# Designing a minibinder for a PALP domain protein

The target is the tryptophan synthase beta chain-like PALP domain-containing protein from Frondihabitans sp. PAMC 28766.

Target sequence: MISVPAQILLMSEVVAQGDLPLWAYESGRMHGHVETTNIELSSDLRIRLDRWNVECVDSEDEHGFRGPDWPLHLVTRSFELAAELQLEIGDESVVWCAGGGGLGTLEAQYLEDPGDSIVLVAPSGLGAVGDVIQWEKRADYTIGSSLLRFEDLPLSPSVSLAATAWSNSIGRVIDHPGAMGVPAGGRVRALGARLAGTIQEELGRQAHVFYFGGGAPMPSWSGSFADLRSS

Starting binder: SKLLDYLVYYFMELMNLADMFDMKDEEGKELLKEVMKKILKIISYVKEGKKEEIKESIEYLKKQKEFLDPPFRKVVNKAIKNLEKELK

All structures and binding outcomes here are computed predictions, and none comes from an assay.

## Helix 1 and the surrounding contacts

Would you expect p.Asp5Val, p.Val8Ile, p.Lys37Glu and p.Lys78Arg to help the starting binder engage the target?

No, they are predicted to hinder engagement severely, so the start remains the reference, the best design so far. Its Asp5 and Lys78 form salt bridges with target Lys137 and Glu60, its Val8 lies against Lys137, Tyr141 and Ile143, and its Lys37 meets Leu228. Valine cannot keep the bridge to Lys137, but the mutant has no reliable pose, and no single swap can be blamed.

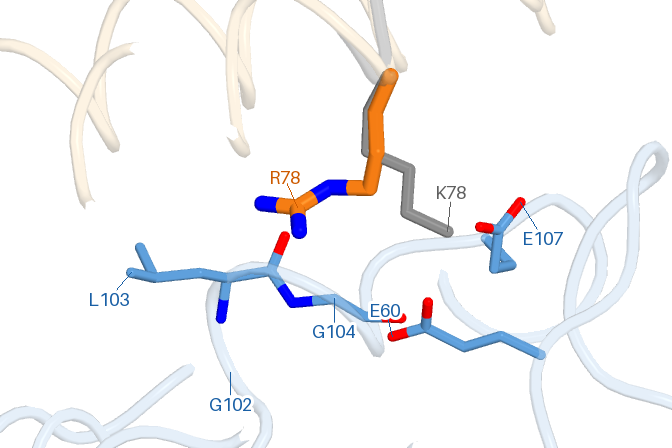
The p.Lys78Arg swap is overlaid on the reference pose near target Glu60 and Glu107, with the old side chain gray, the new one orange and target residues blue. Here and below, any dashes link polar atoms that lie close in one sampled model; the description keeps to bonds found in a majority of the models.

Do p.Glu13Pro and p.Leu40Phe make the association less stable?

Yes, the modelled association becomes far less stable, with no convincing placement. Binder Glu13 only grazes target Gly102, Ile118, His208 and Phe210, while Leu40 rests on Leu228. Proline lacks the amide hydrogen a helix needs and may distort helix 1, though the bulkier Phe40 could also contribute.

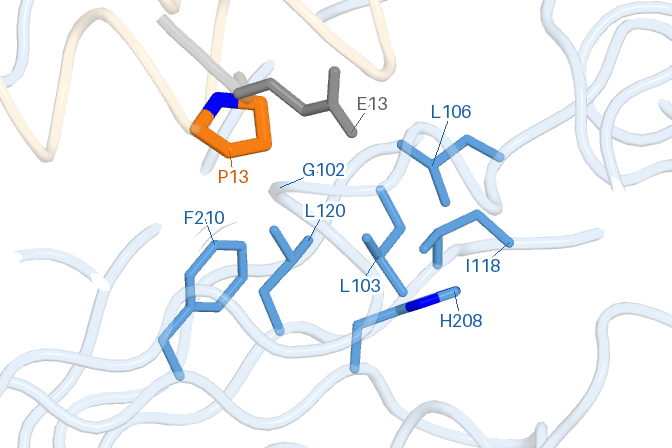
The p.Glu13Pro swap is shown with target Gly102, Ile118, His208 and Phe210.

Could p.Glu13Phe and p.Phe21Gly weaken the interaction?

Yes, they are expected to weaken it greatly, leaving the pose uncertain. Binder Phe21 sits among target Leu9, Tyr25, Met30 and Trp96, and glycine has no side chain to offer that hydrophobic patch. A ring at position 13 might also crowd the interface.

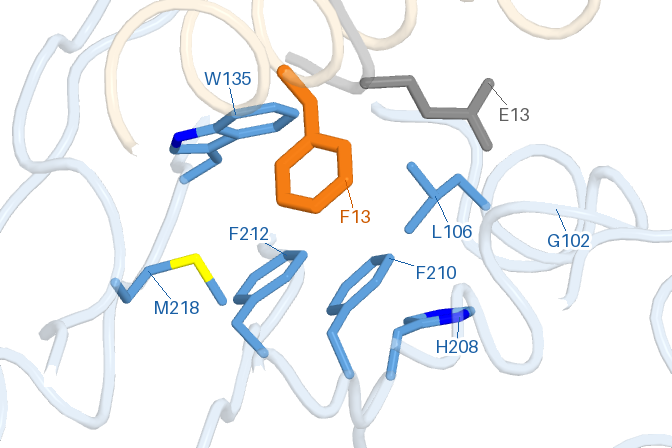
The p.Glu13Phe swap is shown with target Trp135, His208 and Phe210.

## Helix 2 and the charged contacts

Judge the p.Met36Lys mutant: does binding drop?

Yes, predicted binding drops sharply, and no dependable pose emerges. Met36, in binder helix 2, leans on Phe225 and Leu228 of a target helix. Lysine is similarly long, so the likely problem is its charge in a nonpolar site.

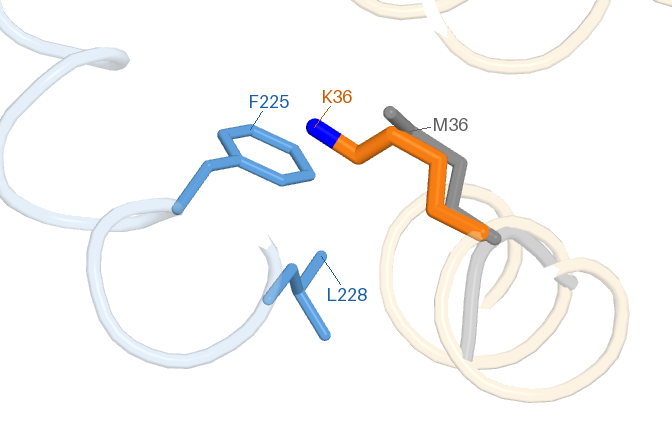
The p.Met36Lys swap is overlaid on the reference pose beside target Phe225 and Leu228.

Is binding lower or higher after p.Asp5Ile and p.Asp25Thr?

Much lower in the prediction, which cannot place this mutant with confidence. Binder Asp5 pairs with target Lys137, and Asp25, in the loop after helix 1, pairs with target Arg29. Neutral side chains can form neither salt bridge, though either loss might dominate.

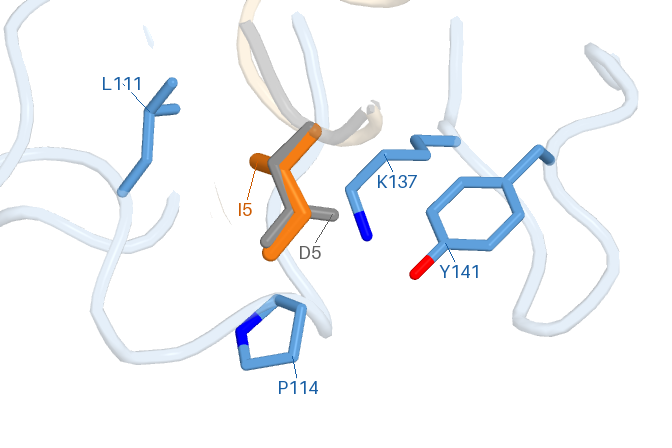
The p.Asp5Ile swap is overlaid on the reference pose near target Lys137 and Tyr141.

Would you expect p.Lys2Arg, p.Lys47Glu, p.Lys78Glu and p.Lys81Phe to help engagement?

No, predicted engagement seems unaffected, and the reference stays. The mutant adopts a different pose, however. Binder position 47 leaves target Asp140 and Tyr141, while positions 78 and 81 leave the acidic stretch from Glu60 to Glu62. Instead, binder Arg2 gains a salt bridge to Glu201, Glu78 hydrogen-bonds to Ser158 and touches Pro157 and Leu161, and Phe81 brushes Ser158. The new contacts may offset the lost ones.

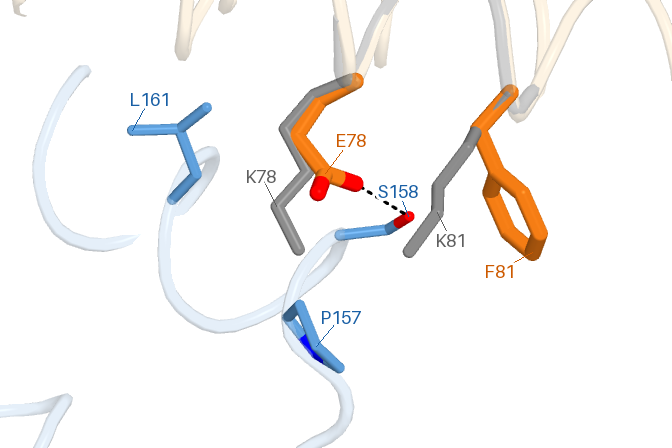
The p.Lys78Glu and p.Lys81Phe swaps are shown near target Pro157, Ser158 and Leu161, with the old binder overlaid on the new pose.

## The middle and far end of helix 1

Do p.Tyr10Pro, p.Glu13Asp, p.Ala18Leu and p.Lys29Glu make the association less stable?

Yes, computed stability falls steeply, and the pose is unresolved. In the reference, binder Tyr10 skims target Leu106, while Ala18 and Lys29 both contact Trp221. Proline may disrupt helix 1, aspartate favors helices less than glutamate does, and the other swaps alter size and charge beside the tryptophan. These effects cannot be separated.

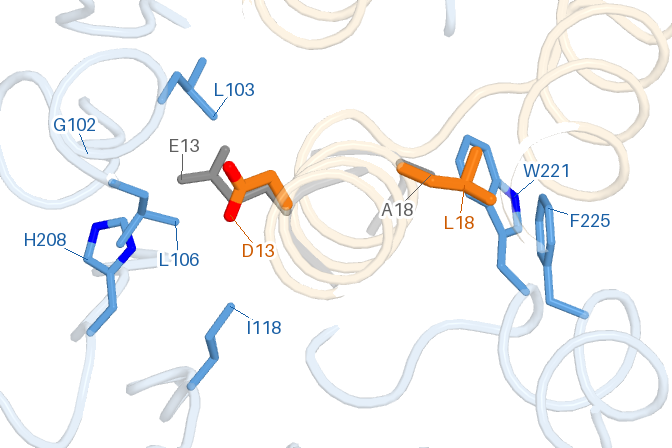
The p.Glu13Asp and p.Ala18Leu swaps are overlaid on the reference pose with target Ile118, His208 and Trp221.

Could p.Glu13Asp, p.Met15Pro, p.Lys29Arg and p.Pro70Ala weaken the interaction?

Yes, a large weakening is predicted, without a trustworthy pose. Binder Met15 normally touches target Arg229, Lys29 touches Trp221 and Pro70 touches Trp23. Another proline inside helix 1 is a plausible cause, but Asp13 also recurs from the previous mutant.

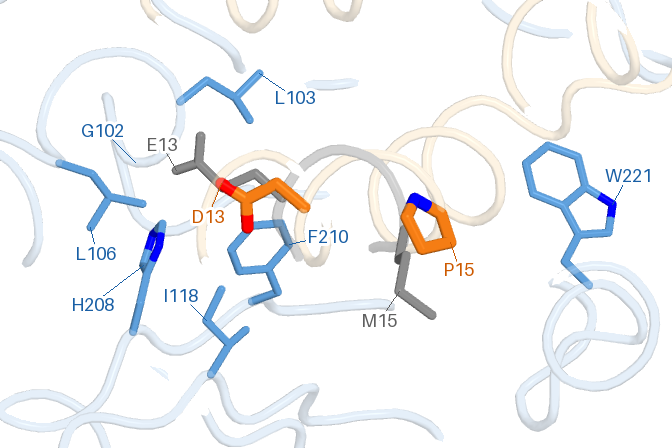
The p.Glu13Asp and p.Met15Pro swaps are overlaid on the reference pose with target His208, Phe210 and Trp221.

Judge the p.Asp19Ile mutant: does binding drop?

No, predicted binding climbs, and this mutant becomes the reference. Binder Asp19 touches only target Pro219, whereas Ile19 nestles among Leu120, Trp135, Met218 and Trp221. A branched hydrocarbon probably suits this pocket because it covers nonpolar surface without burying a charge. Binder Tyr6 also picks up target Pro114, and Met15 picks up Phe225.

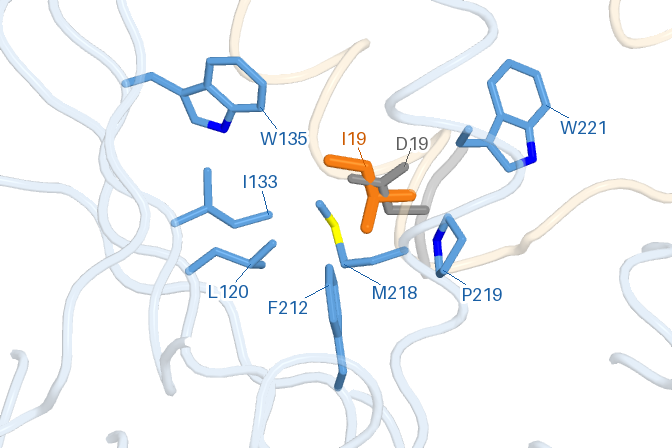
The p.Asp19Ile swap is shown with target Leu120, Trp135, Met218, Pro219 and Trp221.

Is binding lower or higher after p.Leu4Ile, p.Met20Leu, p.Lys29Gln and p.Lys74Arg?

Far lower in the model, so the Ile19 reference stands. Binder Ile4 loses leucine's contact with target Tyr141, and Leu20 keeps Phe210 and Phe212 but misses Trp96. Binder Gln29 reaches Trp221, and Arg74 keeps the salt bridges to target Glu13 and Glu60 while trading a backbone hydrogen bond to Ser12 for one to Gly102. The pose shifts and binder Asp5 loses its bridge to Lys137, so the cost may be spread widely.

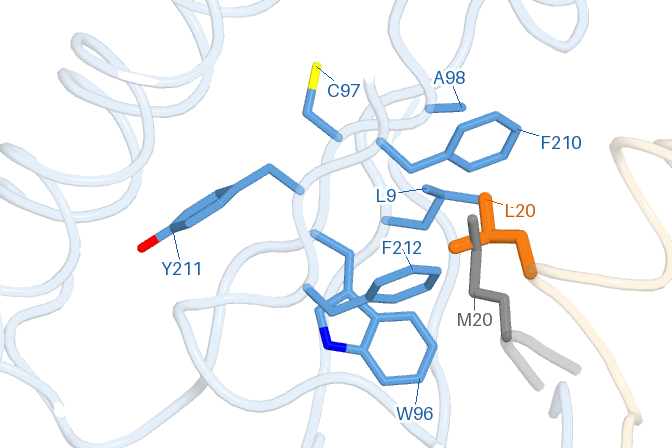
The p.Met20Leu swap is shown with target Trp96, Phe210 and Phe212.

## The edges of the interface

Would you expect p.Asp5Lys to help engagement?

No, it should hinder engagement badly, according to the prediction. The salt bridge to target Lys137 disappears, and binder Lys5 merely grazes Leu111. As the pose shifts, binder Leu4 loses Tyr141 and Tyr6 loses Ala108 and Pro114. This lone swap suggests that the negative charge helps anchor helix 1, which also fits the valine and isoleucine mutants.

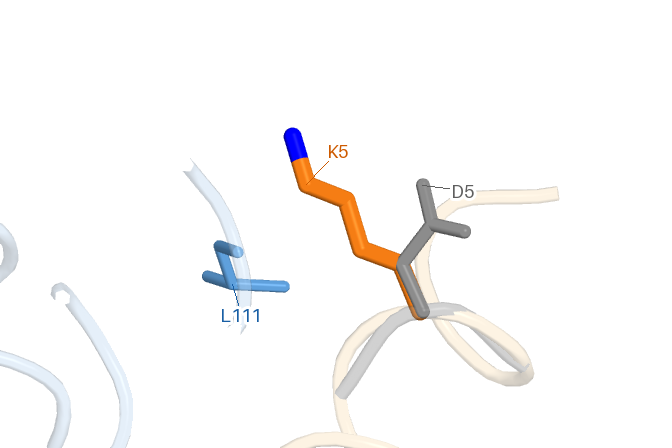
The p.Asp5Lys swap is shown near target Leu111, with the old binder overlaid on the new pose.

Do p.Pro70Ile and p.Lys85Ala make the association less stable?

No, modelled stability is about the same, and neither swap is kept. In binder helix 4, position 70 exchanges target Met30 for Met11, and Lys74 gains Leu103. Position 85 has no lasting contact as either residue. One nonpolar contact seems to substitute for another.

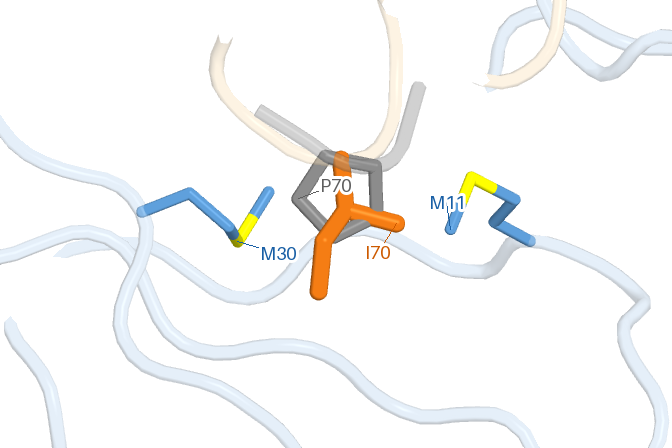
The p.Pro70Ile swap is shown with target Met11 and Met30.

## Helix 1 against the target's strands

Could p.Tyr9Arg and p.Leu17Tyr weaken the interaction?

Unlikely; they are predicted to strengthen it, and both join Ile19 in the new reference. Like tyrosine, binder Arg9 contacts target Ile118 and hydrogen-bonds to His208, but its backbone partner changes from Leu106 to Pro114. Binder position 17 moves from target Leu103 to Ala98 and Phe210, an apt setting for an aromatic ring. Binder Tyr6 gains hydrogen bonds to the backbone of Leu111 and Glu112, although Lys74 loses its bridge to target Glu13. Either swap could drive the gain.

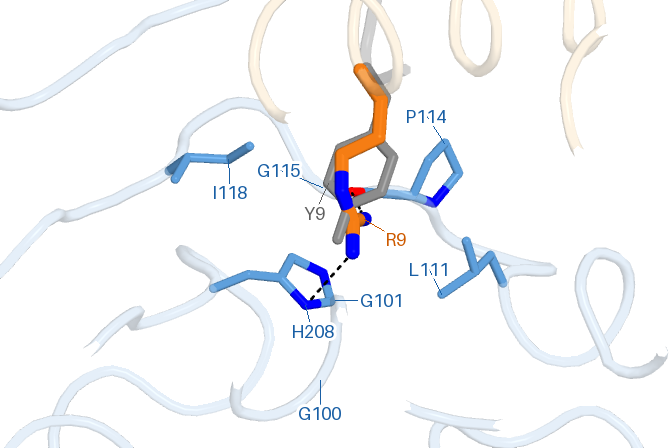
The p.Tyr9Arg swap is shown with target Leu111, Pro114, Ile118 and His208.

Judge the p.Glu13Tyr mutant: does binding drop?

Yes, computed binding plunges, no credible pose remains, and the reference is unchanged. Binder Glu13 has only a modest contact with target Ile118, which does not explain so large an effect. A ring may not fit here, as the phenylalanine mutant also suggests. The proline and aspartate mutants fare poorly too, but only tyrosine is tested alone.

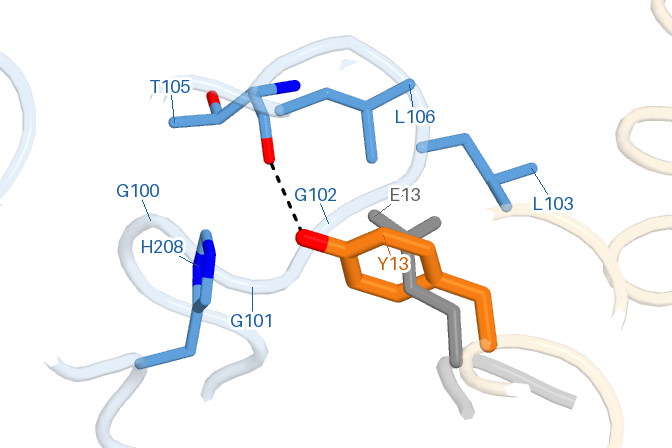
The p.Glu13Tyr swap is shown with target Gly102, Leu106 and His208.

Is binding lower or higher after p.Tyr6Phe, p.Phe11Leu, p.Asn16Ala and p.Lys33Leu?

Higher in the prediction, so all four carry forward. Binder Phe6 gives up tyrosine's hydrogen bonds but lies against target Leu111, Glu112 and Pro114, and Leu11 retains Ile143. Binder Ala16 keeps Leu120 and Phe210 while losing Trp135, and Leu33 only brushes Trp221, Ser224 and Leu228, where lysine rests on Ser224. Binder Tyr17, Ile19 and Phe21 gain target Leu9, Phe225 and Met30, respectively. Fewer polar groups may let the surfaces settle together, though no swap earns individual credit.

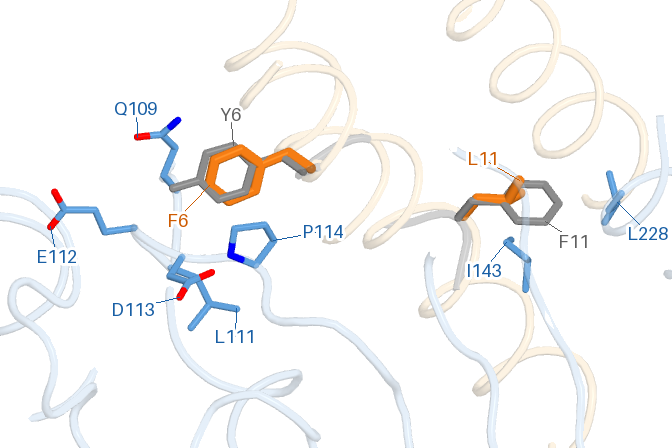
The p.Tyr6Phe and p.Phe11Leu swaps are shown with target Leu111, Glu112, Pro114 and Ile143.

## The whole interface

The best design combines p.Tyr6Phe, p.Tyr9Arg, p.Phe11Leu, p.Asn16Ala, p.Leu17Tyr, p.Asp19Ile and p.Lys33Leu. It is predicted to bind far better than the start, with a confidently modelled interface.

Final binder: SKLLDFLVRYLMELMAYAIMFDMKDEEGKELLLEVMKKILKIISYVKEGKKEEIKESIEYLKKQKEFLDPPFRKVVNKAIKNLEKELK

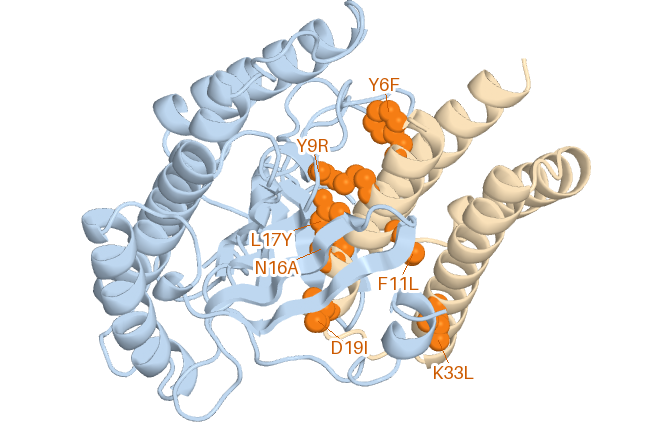
The final complex shows the target in pale blue, the binder in pale orange and the side chains changed from the start as orange spheres.

The predictions favor a largely nonpolar face on binder helix 1, supported by helices 2 and 4. Single swaps give the clearest guidance: a hydrophobic residue at binder position 19 near target Trp135, aspartate at 5 opposite Lys137, methionine at 36 by Leu228, and glutamate rather than tyrosine at 13.

Combined swaps give weaker support for binder Arg9 hydrogen-bonding to target His208, Phe6 on the loop around Leu111, and Ala16, Tyr17 and Met20 over the patch formed by Phe210 and Phe212. The same holds for keeping binder Phe21 against target Trp96, and Asp25 paired with Arg29.

The predictions disfavor charge in the hydrophobic patches, lysine facing target Lys137, aromatic bulk at binder position 13 and, less directly, proline within helix 1.